Scientist: The binder covers a patch of beta strands and neighbouring loops on an MxaD family protein from an Acidimicrobiaceae bacterium.

The target sequence is MGGCPVAPACAGDIVTEHVVKAGYSSAPPEVVWSVLGDYFQLHTWASAINHCSAMTAAPAGPDARRRVVVGSNVLLEEVVEWAPNEVMAYEILGLPKALRSVQNRWVLAAHGTGTSIELTASIEPGPRPPMKLAAKAAARLIGRTNSSLVNDLVASSEKESS

The starting design, an 80-residue minibinder, is NKEFLKALFELNFKMFFKFKKNKGKYSKEQQKRFYALDIAVGAAKTDAQKLKAAEEIVKLLSPKFPQFLKDLEELKKLAQ

Co-folded model of the target and the binder:
């Protein structure tokens, strides 16, 4: 059984937190993507988002970057994976230093006449023990926000298809 | 105009960061104006409209942070 490396002297000991939120839209994937993939319009459909603006002139796709405000947090979200109607992933920058990296990854899959939606947050803590505890607390907050995002995407995409 | 757009978004990033660090020095109305202008920079359809939005941000910030006046002049040169 292969899998993870066993290397006691490397950063392989860092435990990445994963938070998965799922939903189902009666809309087909192309319609769900018409909402999700409109990268600079997040604030128009996502109730948890106070502000969203473009940081790049390029249209949505690789290296597109948006500025997002959630509560008191100002975040930069830079696309790292872009597969229309299927996958959108971005790194989230501007979070507290206790979080080395955070990535959100959306996966859409046709299911019946609608779409199965999955949003996975991957949260890599900083190397120190207090940072690991902060990452677990952050995972809970990120999970609540991401649950709201999934629910809002479902509602918005079903509205578009009606 | 790629050179203009690159400079525009670099300036806009600097201004956003400066505003965020100093948010409490601005009224709620000024804060709302700032965020609306930040959206307008990205959403404007022409370089001229983007420049106009950036100019309004500089007007809002420059009384406290006059360094952005020089950045704006350099940006205007790229728009010509």
């Amino acid at each position: 059984m292969g899998g993870c490396p066993v290397a006691p002297a490397c950063a392989g000991d860092i435990v990445t937190e994963h938070v998965v939120k799922a939903g189902y839209s009666s809309a087909p994937p192309e319609v769900v993507w018409s909402v999700l993939g409109d990268y600079f319009q997040l604030h128009t459909w996502a109730s948890a988002i106070n502000h969203c603006s473009a940081m790049t002139a390029a249209p949505a796709g690789p290296d597109a970057r948006r500025r997002v405000v959630v509560g008191s947090n100002v975040l930069l979200e830079e696309v790292v994976e872009w597969a229309p109607n299927e996958v959108m992933a971005y790194e989230i920058l501007g979070l507290p230093k206790a979080l080395r990296s955070v990535q959100n990854r959306w996966v859409l899959a046709a299911h019946g006449t609608g779409t199965s939606i999955e949003l996975t947050a991957s949260i890599e803590p900083g190397p120190r023990p207090p940072m690991k505890l902060a990452a677990k607390a952050a995972a809970r907050l990120i999970g609540r926000t991401n649950s709201s995002l999934v629910n809002d995407l479902v509602a918005s995409s079903e509205k578009e298809s009606s | 105009n790629k050179e203009f757009l690159k400079a525009l978004f670099e300036l806009n990033f600097k201004m956003f960061f400066k505003f965020k660090k100093n948010k409490g020095k601005y009224s709620k109305e000024q804060q709302k104006r700032f965020y609306a202008l930040d959206i307008a920079v990205g959403a404007a359809k022409t370089d001229a409209q983007k420049l106009k939005a950036a100019e309004e941000i500089v007007k809002l910030l420059s009384p406290k942070f006059p360094q952005f006046l020089k950045d704006l002049e350099e940006l205007k040169k790229l728009a010509q």

How do they meet?

Colleague: Every structure and binding outcome here is computed, not measured. The binder's first helix lays Leu5, Phe9, Phe13, Phe16 and Lys20 across the target. Its second helix brings Tyr35, Asp38 and Ile39 around target His51.

Scientist: What does p.Phe9Ile do to the binder?

Colleague: Computed binding goes down. Phe9 rests on the target's Met55, Thr56 and Ala57 loop, which a shorter, branched side chain may cover less well. The mutant has no reliable placement, so that is an inference.

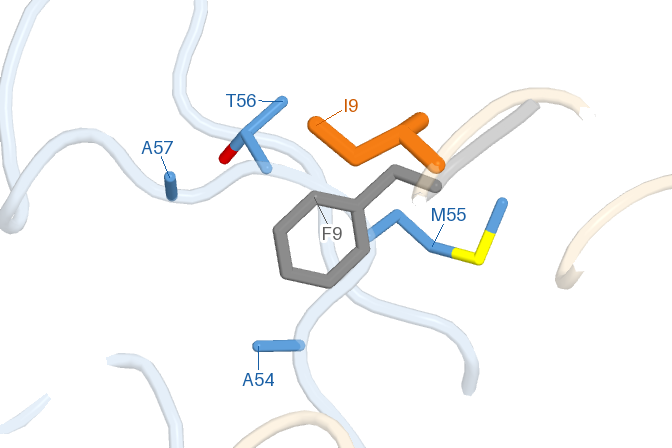
Mutation p.Phe9Ile by target Ala54 to Ala57, with the old side chain gray, the new one orange and the target blue. Dashes in these pictures mark polar contacts in a single prediction; the description keeps to bonds found in a majority of the models.

Scientist: And p.Tyr35Gln/p.Asp38Leu?

Colleague: Predicted affinity is far lower, and the pose is uncertain. Binder Tyr35 lies against target His51, while Asp38 hydrogen-bonds to His51 and Ser53 and forms a salt bridge with Arg67. Leucine cannot make those polar bonds and glutamine has no ring, so either could contribute.

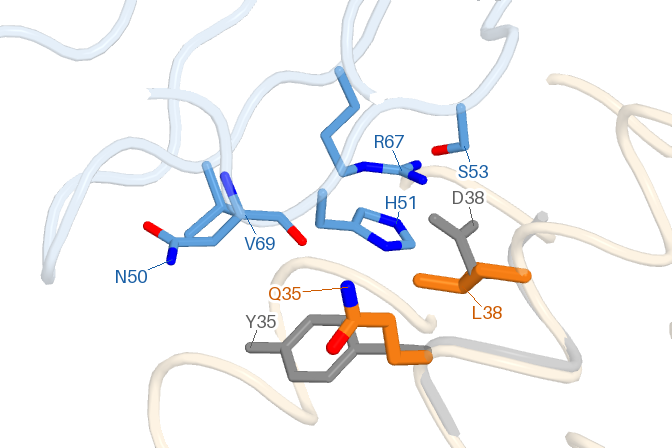
Mutations p.Tyr35Gln/p.Asp38Leu near target His51, Ser53 and Arg67.

Scientist: What about p.Asn12Asp/p.Phe16Arg/p.Tyr35Gln?

Colleague: Computed binding drops sharply, with no dependable model of the complex. Binder Asn12 only grazes target Arg67, whereas Phe16 sits against His51, Arg67 and Val74. Arginine there could bring like charges together, and the Tyr35 ring is gone too, but the effects cannot be separated.

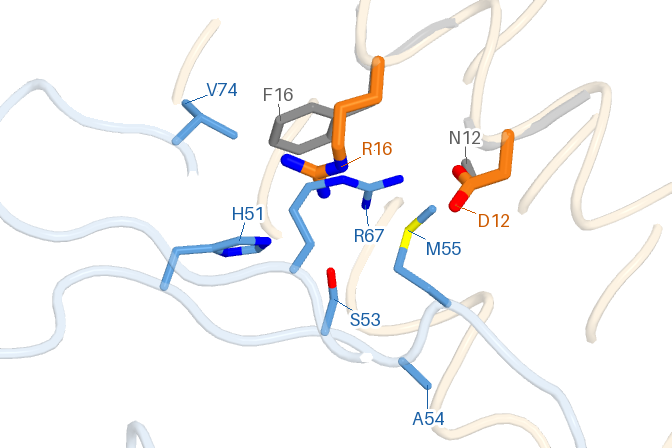
Mutations p.Asn12Asp/p.Phe16Arg near target His51, Arg67 and Val74.

Scientist: How does p.Tyr35Asp fare?

Colleague: It lowers predicted affinity. The mutant's position is unclear, but a small, charged aspartate probably cannot replace the broad face that tyrosine offers target His51.

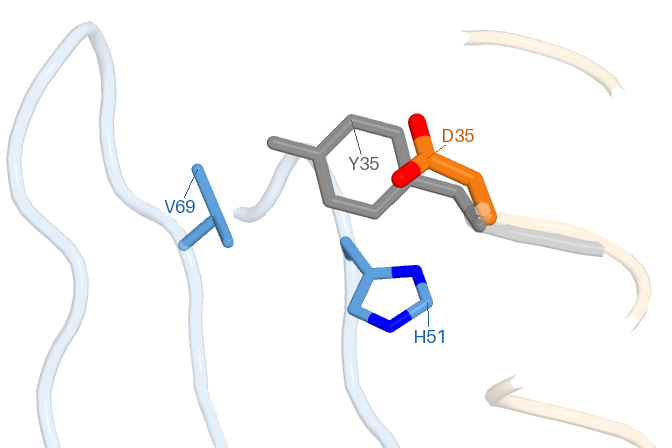
Mutation p.Tyr35Asp beside target His51 and Val69.

Scientist: Suppose we take p.Phe13Val/p.Asp38Asn/p.Ile39Tyr.

Colleague: Computed binding goes down a long way. Valine shrinks the side chain touching target Met55 and Leu76, asparagine removes the charge paired with Arg67, and tyrosine adds bulk where Ile39 meets His51. Without a trustworthy pose, I cannot single out a cause.

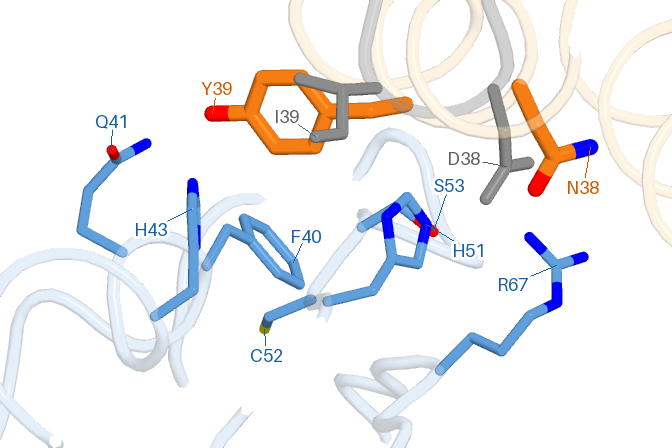
Mutations p.Asp38Asn/p.Ile39Tyr near target Gln41, His51 and Arg67.

Scientist: What happens with p.Phe16Glu/p.Lys20Met?

Colleague: Predicted affinity is lower, and the docking is unresolved. Both original residues touch target Val74. Glutamate might pair with Arg67, but it is a poor partner for valine, and methionine's effect is not isolated. The start remains the best design so far.

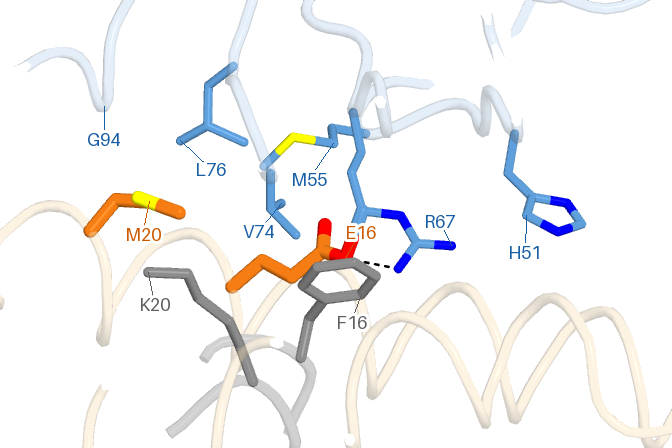
Mutations p.Phe16Glu/p.Lys20Met near target Arg67 and Val74.

Scientist: And p.Phe9Tyr?

Colleague: Down goes computed binding. Tyrosine keeps the ring that meets the target's Met55 to Ala57 loop and adds only a hydroxyl. The model cannot place this mutant with confidence, and the contacts leave the loss unexplained.

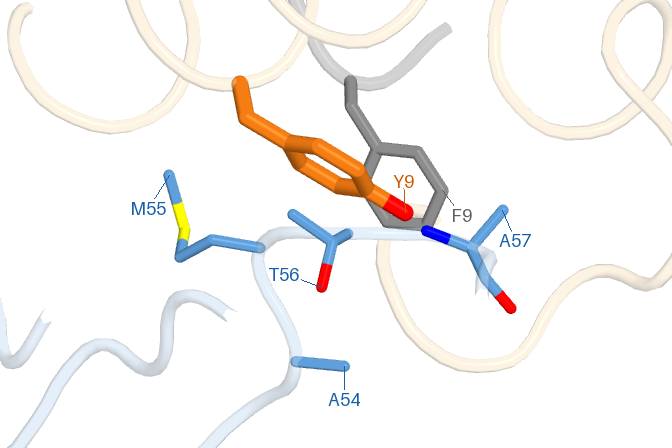
Mutation p.Phe9Tyr beside target Ala54 to Ala57.

Scientist: What does p.Asn12Asp do alone?

Colleague: Computed binding goes up. The glancing contact with target Arg67 becomes a salt bridge, and binder Phe9 also reaches Ala54. Pairing opposite charges plausibly explains the gain, which suggests the earlier triple mutant suffered from its other mutations. This is now the best design so far.

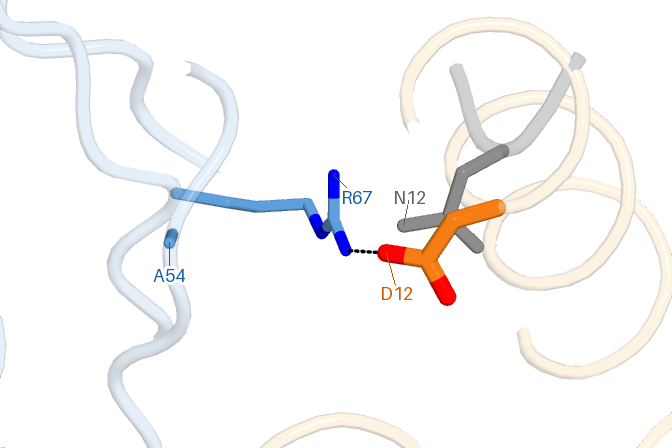
Mutation p.Asn12Asp beside target Ala54 and Arg67.

Scientist: From there, what about p.Asp12Ala/p.Phe13Asp/p.Ile39Tyr?

Colleague: Predicted affinity is much higher, and all three mutations carry forward. Ala12 merely brushes target Arg67, but Asp13 takes over the salt bridge, giving up phenylalanine's contact with Met55. Where Ile39 touched target His43 and His51, Tyr39 lies against His43 and Gln41 and hydrogen-bonds to Gln41. Binder Lys20 also gains a hydrogen bond to the Ser72 backbone, while Phe16 leaves His51. The relocated charge and the longer, polar ring may both help, but neither is tested alone.

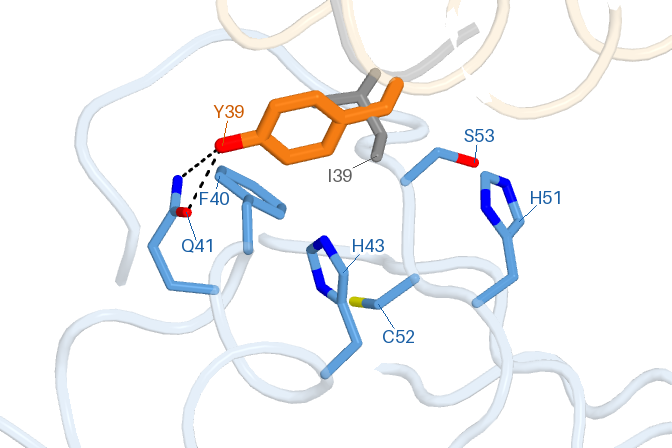
Mutation p.Ile39Tyr near target Gln41, His43 and His51.

Scientist: How about p.Tyr39His?

Colleague: That reduces computed binding. Histidine keeps the hydrogen bond to target Gln41 and the contact with His43, and even adds a bond to the Cys52 backbone. It loses the packing against Gln41, so the larger ring's coverage may matter more than another hydrogen bond. Tyr39 stays.

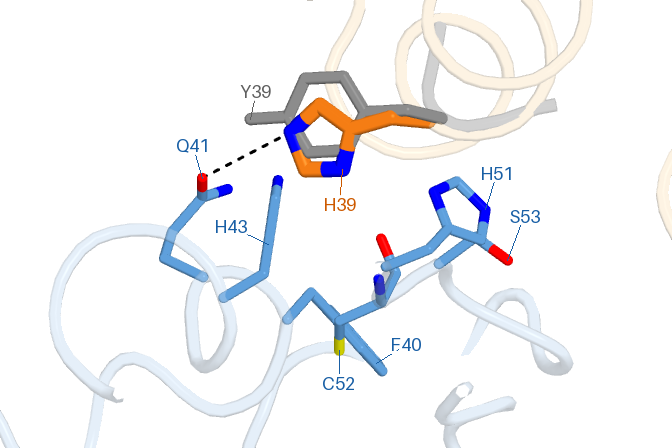
Mutation p.Tyr39His near target Gln41, His43 and Cys52.

Scientist: And p.Asp13His/p.Lys20Phe?

Colleague: Predicted affinity rises, making this the best design so far. His13 trades the salt bridge for a hydrogen bond to target Arg67 and nestles against Met55, Arg67 and Leu76. Phe20 gives up lysine's bond to the Ser72 backbone but spreads over Val69, Ser72 and Val74. Both rings seem to cover more nonpolar surface, though the gain belongs to the pair.

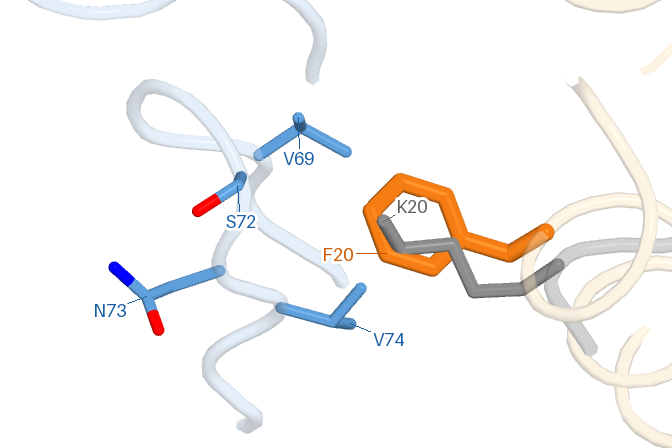
Mutation p.Lys20Phe beside target Val69, Ser72 and Val74.

Scientist: What comes of p.Phe16His/p.Tyr35Glu/p.Asp38Glu?

Colleague: A steep fall in computed binding, and no settled pose. Position 16 becomes more polar against target Val69 and Val74, and position 35 loses its ring at His51. Glutamate at 38 keeps the charge, but its extra length may misalign the bonds to His51, Ser53 and Arg67. Any of these could be responsible.

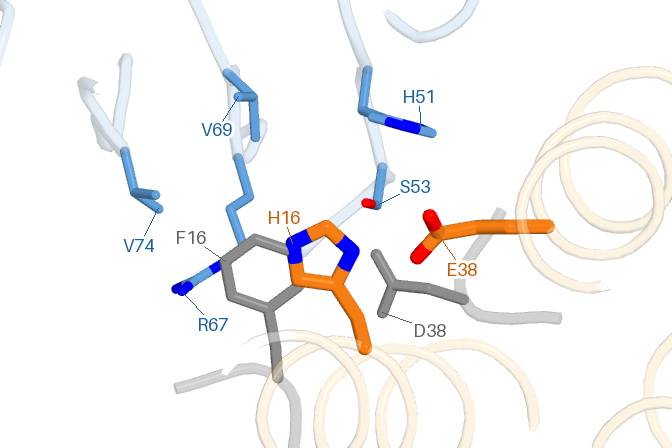
Mutations p.Phe16His/p.Asp38Glu near target His51, Arg67 and Val74.

Scientist: Does p.Phe20His change anything?

Colleague: Predicted affinity is about the same. Histidine keeps target Val74 but loses Val69 and Ser72, so those contacts appear dispensable. That hints that His13 contributed to the earlier gain, without proving it. Phe20 is retained.

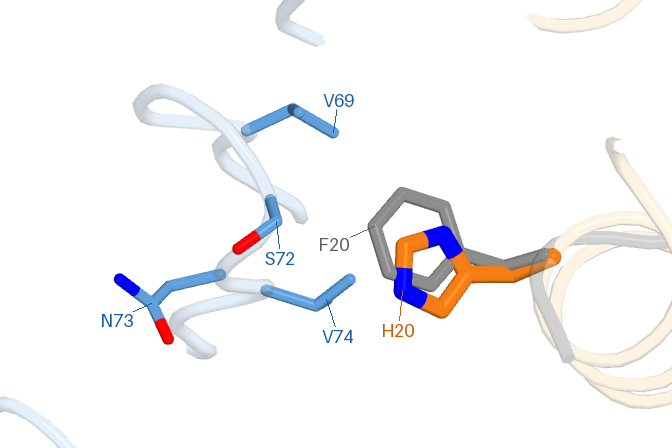
Mutation p.Phe20His beside target Val69, Ser72 and Val74.

Scientist: What about p.Phe17Glu/p.Phe20Ile/p.Asp38Met?

Colleague: Computed binding goes down. Binder Phe17 covers target Val74 and Leu76, whereas glutamate finds no lasting contact. Ile20 holds only Val74. Met38 still touches His51 and Arg67 but loses aspartate's hydrogen bonds and salt bridge. Target Val69 also exchanges binder Phe16 for Tyr35. Since His20 tolerates similarly reduced contact, I suspect positions 17 and 38 more.

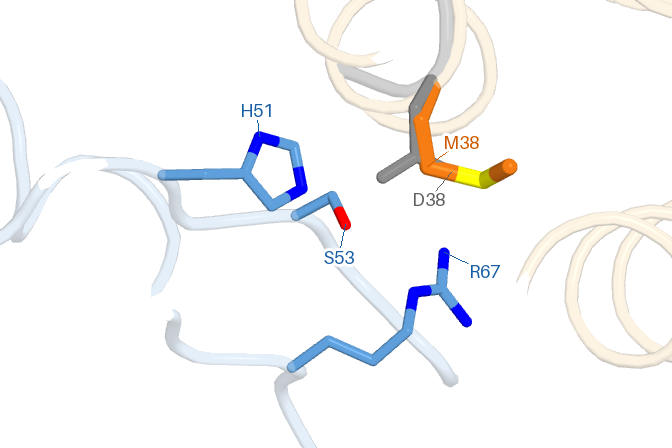
Mutation p.Asp38Met beside target His51, Ser53 and Arg67.

Scientist: And p.Phe9Tyr on the best design so far?

Colleague: Computed binding is essentially unchanged, so Phe9 stays. Either ring covers target Ala54 through Ala57. The same mutation lowers predicted affinity in the starting design, so its effect depends on context. Perhaps the revised interface holds the binder in place more firmly.

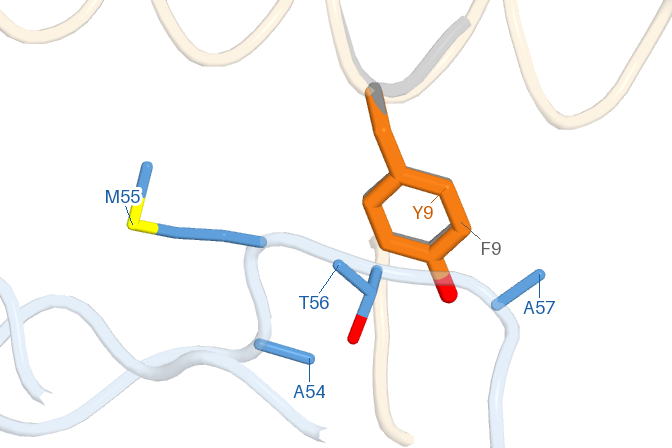
Mutation p.Phe9Tyr alongside target Ala54, Met55, Thr56 and Ala57.

Scientist: How does p.Phe9Ala/p.Tyr35Pro fare?

Colleague: Predicted affinity is far lower. Ala9 no longer holds target Ala54 through Ala57, and Pro35 lets go of His51. Binder Leu5 also loses Ala57 and Phe17 loses Leu76, although Phe16 regains His51. Removing both rings probably loosens both helices' grip, and proline may also distort its helix.

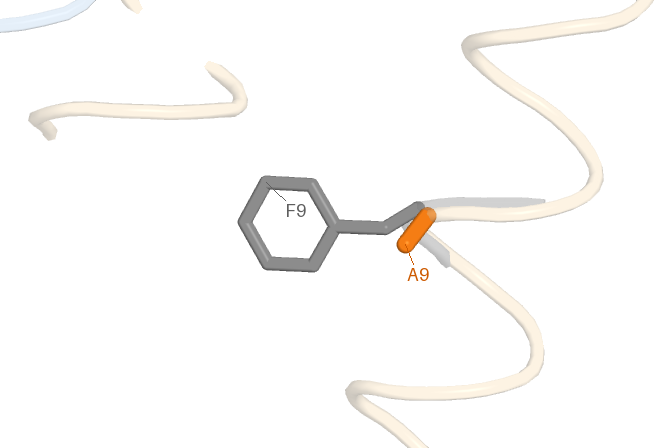
Mutation p.Phe9Ala, with the old binder laid onto the new pose.

Scientist: Which design comes out best overall?

Colleague: The one carrying p.Asn12Ala/p.Phe13His/p.Lys20Phe/p.Ile39Tyr relative to the start. Its predicted affinity is far higher, and its interface is modelled with confidence.

Its sequence is NKEFLKALFELAHKMFFKFFKNKGKYSKEQQKRFYALDYAVGAAKTDAQKLKAAEEIVKLLSPKFPQFLKDLEELKKLAQ

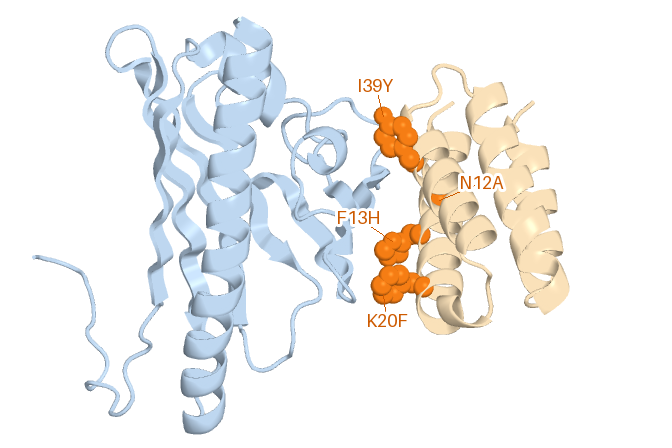
The whole final complex, with the target pale blue, the binder pale orange and side chains that differ from the start as orange spheres.

Scientist: So what does this target want from a binder?

Colleague: The predictions favor aromatic coverage around a polar centre. On the first helix, that means phenylalanine at 9 over target Ala54 to Ala57, and at 16 and 17 over the patch formed by Val69, Val74 and Leu76. Position 20 accepts phenylalanine or histidine. Target Arg67 suits a polar partner from this helix, either aspartate at 12 or 13 or, in the best design, His13, which also reaches Met55 and Leu76.

On the second helix, they favor Tyr35 against target His51, Tyr39 against Gln41 and His43, and Asp38 bonded to His51, Ser53 and Arg67. They argue against giving up the rings at 9 and 35, shrinking Tyr39 to histidine, putting charges at 16 or 17, or replacing Asp38. The evidence for 16, 17 and 38 is less direct, because those positions only change alongside others.